Biochemist: How does this starting nanobody sit on its target, a DUF3717 domain-containing protein?

Target: MNQPDSSAPVPPDAVSIAEIEAAINVWRNRSPAPTGPDELLVLCAEARVLADVYGVMIVSCSTSVPRSSLTATQAAALLGART

Starting nanobody: EVQLVESGGRLVRTGGSLRLSCAASGSISNLDAMGWFRQAPGKEREVVALILWKLGIPWHADFVKGRFTISRDNAKNTVYLQMNSLKPEDTAVYYCAANDLSLKKRYWGQGTQVTVSS

Computed backbone of the complex, before any changes:
């Protein structure tokens, strides 16, 4: 299971873009592997809400966001990726 | 430096479809995202869709409601925007954009005009 690496320190109450990226990949890897040809087109709900955080960070040119800025659903998805 | 070249903008009728293309060249190895913004007259530029480059995932703004689909051709460093069910309110200059967060830079193309008539 991939974790954010330690190459960029992050304040305790902030979430880095690397941490969001890693969490998205954790949720993608937890999806059952399809036997059909077309699976990568569907993200589970947790990956999808984290992709929204990632997209907003790109639009705002931000490499981190305050943990308090996440919705409850986004925060739960991030926490669940680390268990 | 990154260079972005858009093409494909034209006049279409309401309900029509259009595909935009953007080719990237230059120092493109570390981009974080590439995609499309648009600017209607008198309005601020707004994001339409991005490819989250390192993840390979498309991301679309809510207002497109599944009508627009972004895609990427990795072999050509090109992104496409397929625009279906076009409405007059989609009339805007569409700009290709690329983000390099490590340099805190966003690159812009020259824009391509899309006009949707009644």
């Amino acid at each position: 299971m991939n974790q954010p690496d330690s190459s960029a320190p992050v304040p305790p109450d902030a979430v880095s873009i690397a941490e969001i990226e890693a969490a998205i990949n954790v949720w993608r890897n937890r999806s059952p592997a399809p036997t059909g040809p077309d699976e990568l087109l569907v993200l589970c709900a947790e990956a999808r809400v984290l992709a929204d955080v990632y997209g907003v960070m790109i639009v705002s040119c931000s490499t981190s966001v305050p943990r308090s800025s996440l919705t409850a659903t986004q925060a739960a998805a991030l926490l669940g990726a680390r268990t | 430096e990154v260079q972005l070249v858009e093409s494909g903008g034209r006049l279409v009728r309401t309900g029509g479809s259009l595909r935009l293309s953007c080719a990237a060249s230059g120092s493109i190895s570390n981009l974080d995202a590439m995609g499309w913004f648009r600017q209607a007259p008198g309005k601020e530029r707004e994001v339409v869709a991005l490819i989250l480059w390192k993840l390979g995932i498309p991301w679309h703004a809510d207002f497109v409601k599944g009508r627009f689909t972004i895609s990427r051709d990795n072999a050509k460093n090109t992104v496409y925007l397929q625009m279906n069910s076009l409405k007059p309110e989609d009339t805007a200059v569409y700009y290709c954009a690329a983000n390099d967060l490590s340099l805190k830079k966003r690159y812009w193309g020259q824009g391509t005009q899309v006009t949707v008539s009644s």

Structural biologist: It lies across a mostly helical surface. Numbering each chain sequentially, nanobody Ala33, Leu50, Asn99 and Leu101 surround target Ile58, while CDR2 reaches from target Glu21 and Leu43 to Asp52 and Val59. All the structures and binding outcomes here come from computation rather than measurement.

Biochemist: Would you keep the nanobody's Leu52Phe variant or drop it?

Structural biologist: Keep it; predicted binding improves, making it the current lead. In CDR2, leucine touches only target Tyr54, whereas phenylalanine also covers Ala51 and Gly55. Those small helix residues probably leave room for a broad ring.

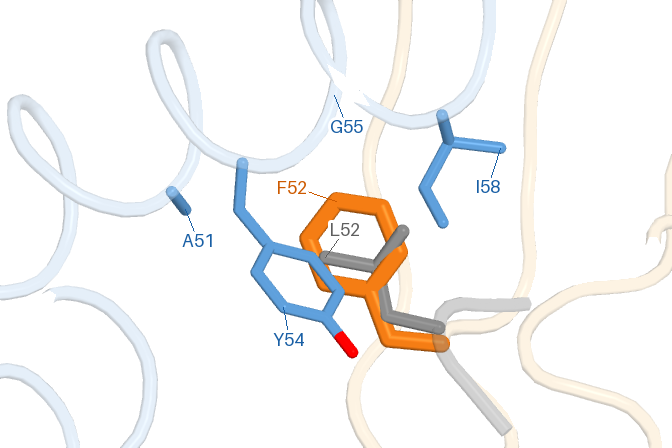
Leu52Phe is shown with the old side chain gray, the new one orange, and target Ala51, Tyr54, Gly55 and Ile58 blue. Here and below, any dashes link polar atoms that lie close in one sampled model; a bond that most other predictions lack is treated as absent in the text.

Biochemist: Does Gly56Asp undermine what the current lead does well?

Structural biologist: No, it keeps pace in the predictions, but isn't adopted. This CDR2 glycine has no steady partner, and aspartate only grazes target Arg28 and Leu41.

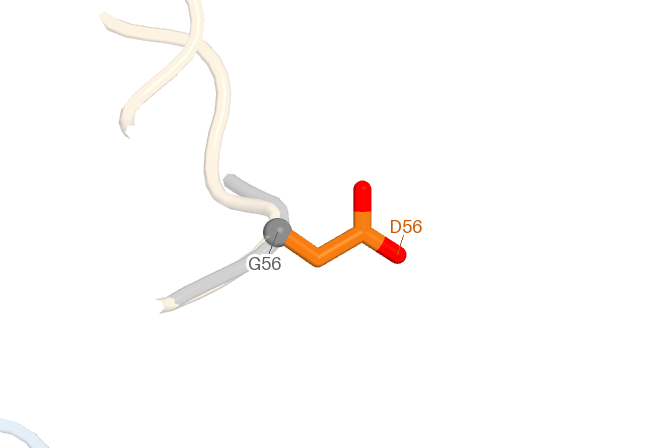
Gly56Asp is shown with no target residue close enough to draw.

Biochemist: Is binding lower or higher after Trp59Lys?

Structural biologist: Much lower, as modelled. The CDR2 tryptophan rests against target Ala51 and hydrogen-bonds to Asp52. Lysine reaches both and forms a salt bridge with Asp52, but charge apparently cannot replace the large ring.

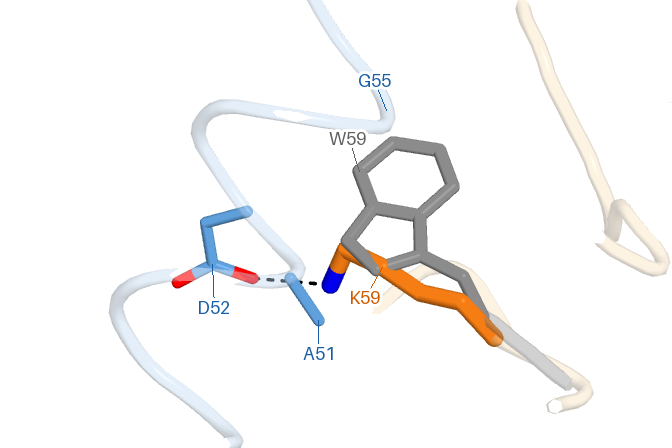
Trp59Lys appears beside target Ala51, Asp52 and Gly55.

Biochemist: Would Ile57Gly likely compromise the nanobody's hold?

Structural biologist: Yes, severely, by prediction. This CDR2 isoleucine leans on target Leu43. Glycine removes that side chain and may loosen the loop, though no reliable pose emerges to confirm it.

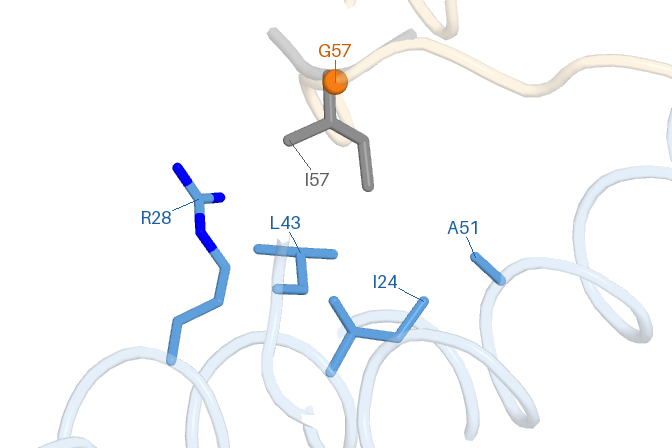
Ile57Gly is overlaid on the earlier pose, near target Ile24, Arg28, Leu43 and Ala51.

Biochemist: I only have budget for variants that improve binding. Does Arg106Gly qualify?

Structural biologist: It doesn't; computed binding falls sharply. The CDR3 arginine hydrogen-bonds to the backbone of target Ile58 and Val59. Glycine has no such reach, a plausible cause, although the variant's placement is uncertain.

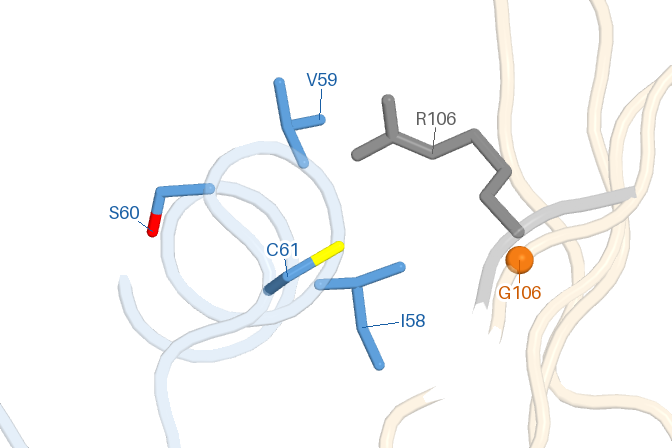
Arg106Gly is overlaid on the earlier pose, near target Ile58, Val59 and Cys61.

Biochemist: True or false: with Lys54Arg and Ile57Leu, the nanobody no longer binds as well as the current lead.

Structural biologist: False; it is predicted to bind better, and both mutations carry forward. In CDR2, lysine only brushes target Glu21, while arginine makes a salt bridge to it and a hydrogen bond to target Tyr54. Leucine retains target Leu43 and adds Arg28. Either mutation, or both, could be responsible.

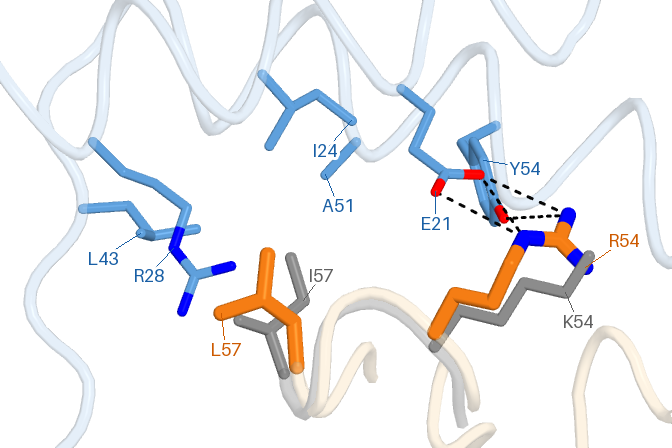
Lys54Arg and Ile57Leu appear with target Glu21, Arg28, Leu43 and Tyr54.

Biochemist: Would you keep Leu101Val or drop it?

Structural biologist: Either way; modelled binding hardly shifts, so the lead stands. The CDR3 leucine touches target Ile58 and Cys61, and valine adds Ile17, Ser62 and Thr63. The contacts don't explain why that brings no gain.

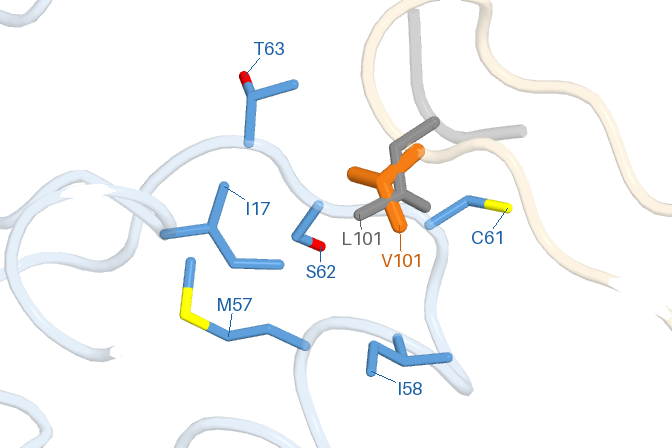
Leu101Val appears among target Ile17, Ile58, Cys61, Ser62 and Thr63.

Biochemist: Does Arg106Asp undermine the current lead?

Structural biologist: Yes, predicted binding suffers badly. Arginine's hydrogen bonds to the backbone of target Ile58 and Val59 vanish, and aspartate merely skims Cys61. A short acid cannot donate to backbone carbonyls, which probably explains the loss.

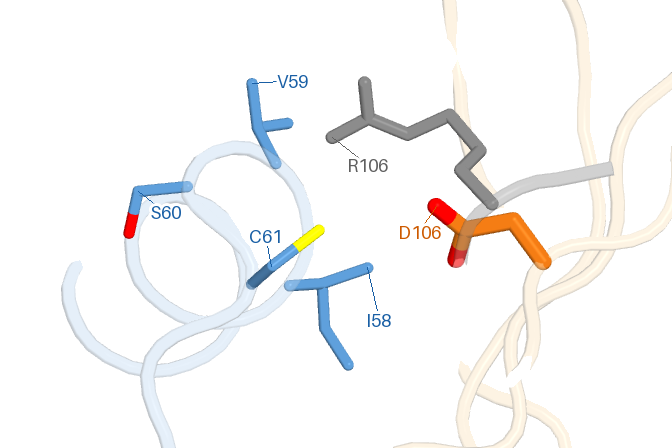
Arg106Asp appears beside target Ile58, Val59 and Cys61.

Biochemist: Is binding lower or higher after Ala33Gln with Trp59Lys?

Structural biologist: Far lower, by prediction, with no dependable pose. Glutamine might crowd target Ile58, where the CDR1 alanine sits. But tryptophan's bond to target Asp52 also goes, and Trp59Lys already fares poorly alone, so glutamine's share is unknown.

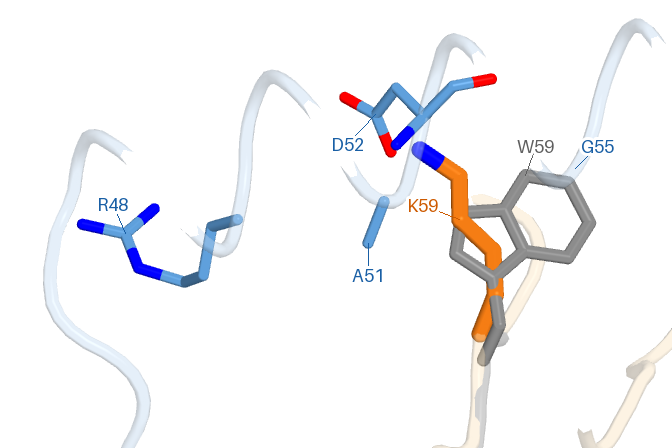
Trp59Lys is overlaid on the earlier pose, near target Arg48, Ala51, Asp52 and Gly55.

Biochemist: Would Phe52Tyr with Leu55Val likely compromise the hold?

Structural biologist: Yes, the expected loss is large. The lead's phenylalanine covers target Ala51, Tyr54 and Gly55, and its CDR2 neighbour Leu55 nestles against target Glu21, Ile24 and Tyr54. An added hydroxyl or a shorter branch could spoil that fit, but the pose is unresolved and neither mutation is isolated.

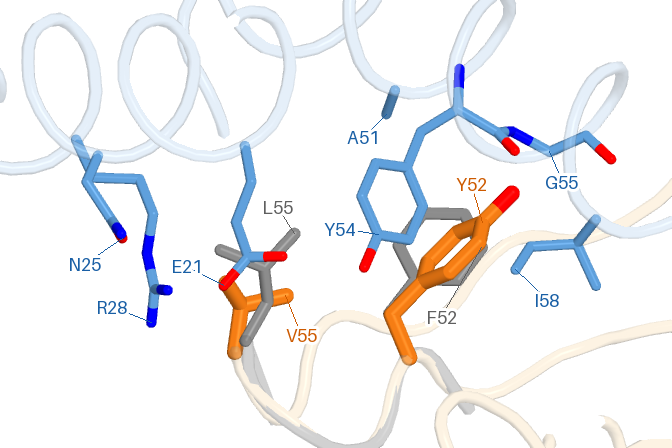
Phe52Tyr and Leu55Val are overlaid on the earlier pose, near target Glu21, Ala51, Tyr54 and Gly55.

Biochemist: Does Leu57Tyr with Trp59Lys earn a place in my budget?

Structural biologist: It doesn't; computed binding drops steeply. Tyrosine keeps target Leu43 but trades Arg28 for Ala51, and lysine again pairs with target Asp52. Losing tryptophan could be enough to explain this, so tyrosine remains unjudged.

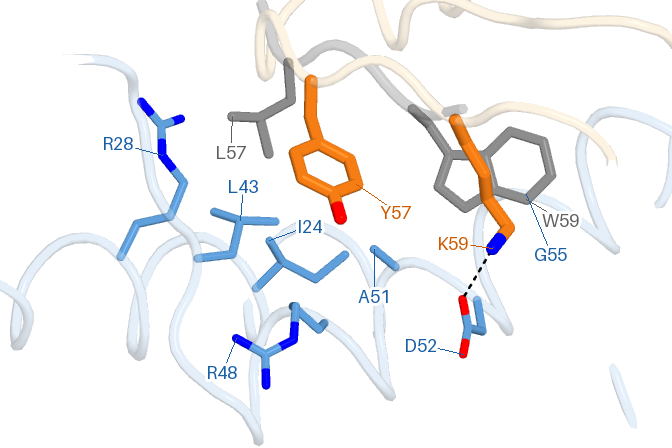
Leu57Tyr and Trp59Lys appear with target Arg28, Leu43, Ala51 and Asp52.

Biochemist: True or false: with Phe52Ile and Leu55Ala, binding falls short of the current lead.

Structural biologist: True, far short in the predictions. Both side chains shrink where the lead meets target Tyr54, probably leaving less hydrophobic surface buried. Without a trustworthy pose, that remains an inference about the pair.

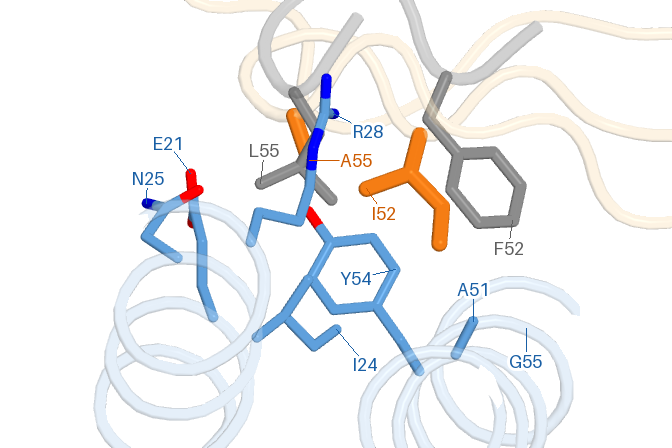
Phe52Ile and Leu55Ala appear with target Glu21, Ile24, Tyr54 and Gly55.

Biochemist: Would you keep or drop Asn99Ile with Leu101Val?

Structural biologist: Keep it; predicted binding improves, and this becomes the current lead. In CDR3, isoleucine gives up asparagine's hydrogen bond to the backbone of target Ile58 but still lies against that residue. Valine again extends to target Ile17, Ser62 and Thr63. Since valine alone is neutral, isoleucine seems to make the difference, perhaps in concert with it, by giving target Ile58 a more hydrophobic neighbour.

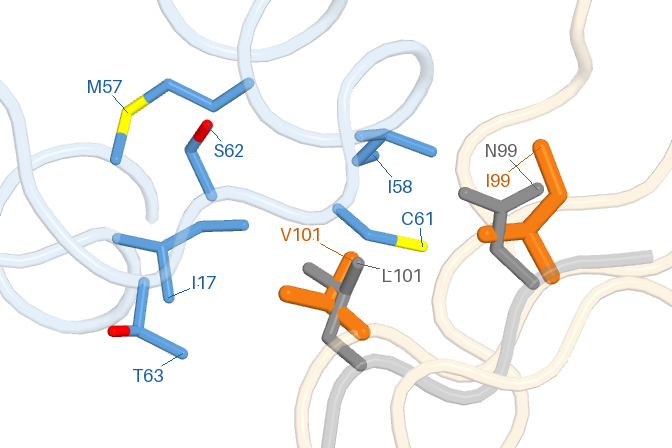
Asn99Ile and Leu101Val appear with target Ile17, Ile58, Cys61 and Thr63.

Biochemist: Does Leu55Ile with Arg106Gly undermine that lead?

Structural biologist: Yes, heavily, as modelled. Isoleucine preserves leucine's contacts with target Glu21, Ile24, Arg28 and Tyr54, whereas glycine loses target Val59 and Cys61. Given its result alone, Arg106Gly is the likelier cause.

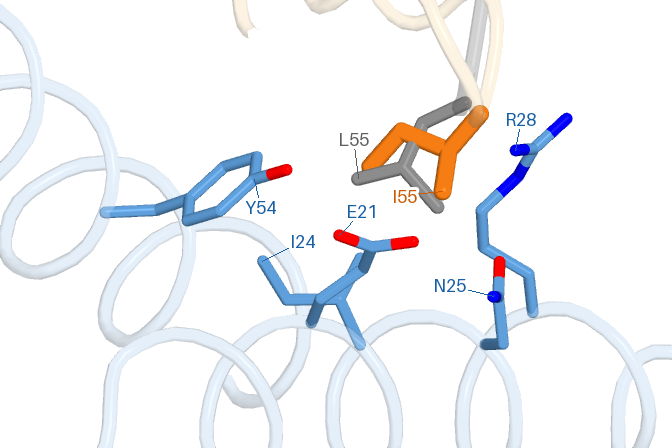
Leu55Ile appears beside target Glu21, Ile24, Arg28 and Tyr54.

Biochemist: Is binding lower or higher after Asn30Gly with Gly56Asp?

Structural biologist: Neither; the prediction is essentially the same, and the lead stays. These CDR1 and CDR2 positions have no steady target contact before or after.

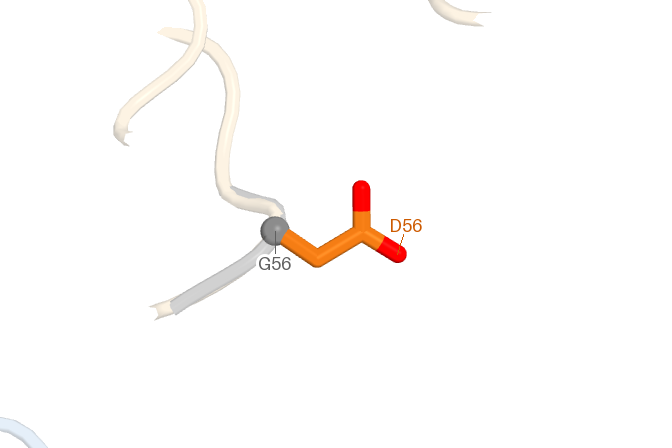
Gly56Asp is shown without target residues, none being near enough.

Biochemist: Would Leu57Asp likely compromise the hold?

Structural biologist: Yes, it is expected to weaken. Leucine lies against target Arg28, Leu41 and Leu43. Aspartate gains a salt bridge to Arg28 but loses Leu41, and its charge probably suits those target leucines poorly.

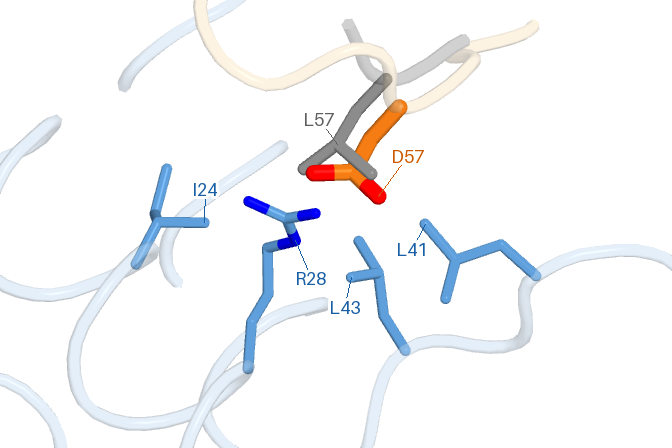
Leu57Asp appears beside target Arg28, Leu41 and Leu43.

Biochemist: Does Trp59Phe qualify for my budget?

Structural biologist: It doesn't; predicted binding goes down. Phenylalanine keeps target Gly55 but loses Ala51 and Asp52, including the hydrogen bond. Together with the lysine result, this suggests that both tryptophan's breadth and its ring NH matter.

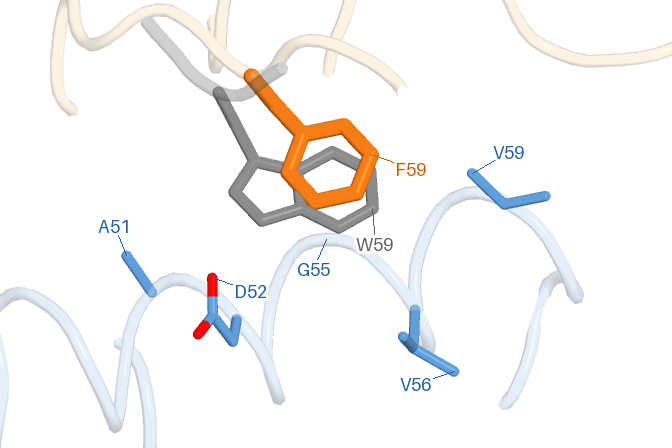
Trp59Phe appears beside target Ala51, Asp52 and Gly55.

Biochemist: True or false: with Asn30Gly alone, the nanobody binds less well.

Structural biologist: False; it is modelled to bind about as well, leaving the lead unchanged. Neither residue steadily engages the target.

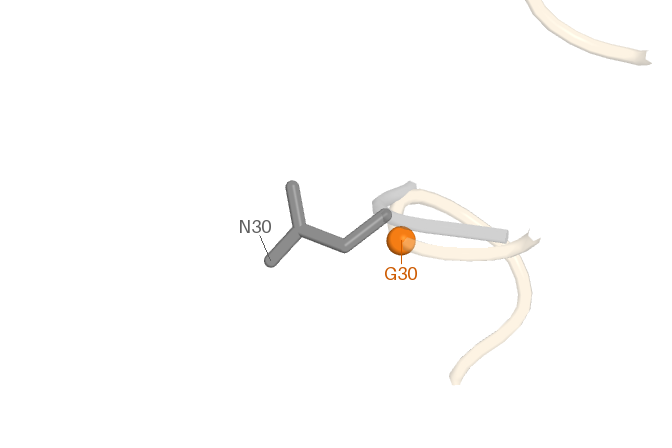
Asn30Gly is shown with no target residue close enough to draw.

Biochemist: Would you keep Ser102Ala or drop it?

Structural biologist: Either way; computed binding barely moves, and it isn't adopted. The CDR3 serine only grazes target Ser6, and alanine has no steady partner, so little seems at stake.

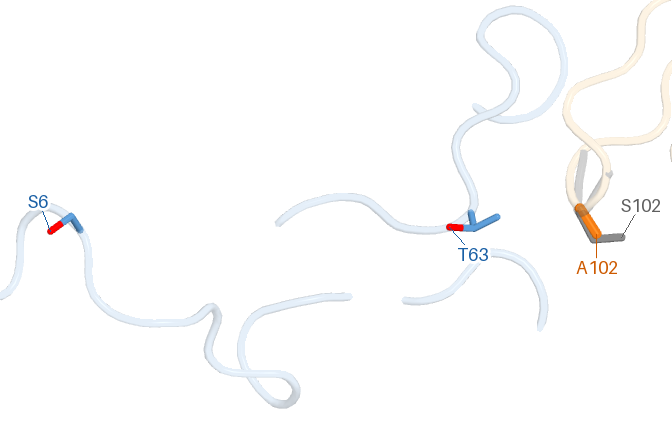
Ser102Ala appears with target Ser6 and Thr63.

Biochemist: Which design comes out best overall?

Structural biologist: The one carrying Leu52Phe, Lys54Arg, Ile57Leu, Asn99Ile and Leu101Val. It is predicted to bind far better than the start, with a confidently modelled interface.

Its sequence is: EVQLVESGGRLVRTGGSLRLSCAASGSISNLDAMGWFRQAPGKEREVVALIFWRLGLPWHADFVKGRFTISRDNAKNTVYLQMNSLKPEDTAVYYCAAIDVSLKKRYWGQGTQVTVSS

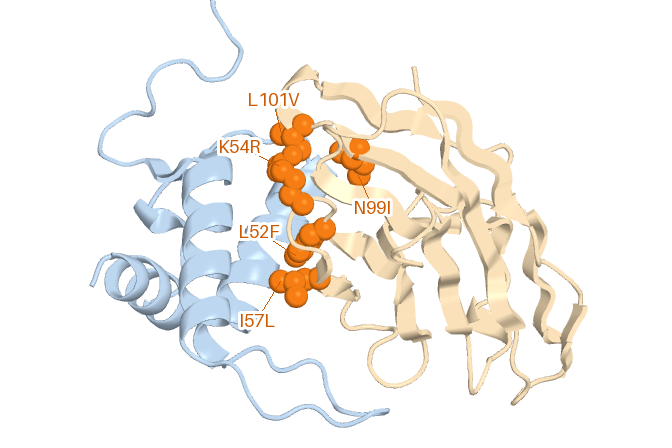
The final complex shows the target pale blue, the nanobody pale orange, and side chains that differ from the start as orange spheres.

Biochemist: So what does this target want from a binder?

Structural biologist: The predictions favor hydrophobic cover on its helices: nanobody Phe52 over target Ala51, Tyr54 and Gly55, nanobody Leu55 against target Ile24, and nanobody Ala33, Ile99 and Val101 around target Ile58. Nanobody Leu57 extends that cover to target Leu41 and Leu43.

They also favor polar anchors with reach: nanobody Trp59 bonding to target Asp52, and nanobody Arg106 to the backbone of target Val59. Nanobody Arg54 pairs with target Glu21, though its separate contribution is unknown.

They disfavor shrinking nanobody positions 52 and 55 together, putting glycine or aspartate at 57 or 106, and replacing Trp59 with lysine or phenylalanine. The mutations tried at nanobody positions 30, 56 and 102 matter little, while at 57 and 59 a new salt bridge appears to be a poor trade for a well-fitted hydrophobic side chain.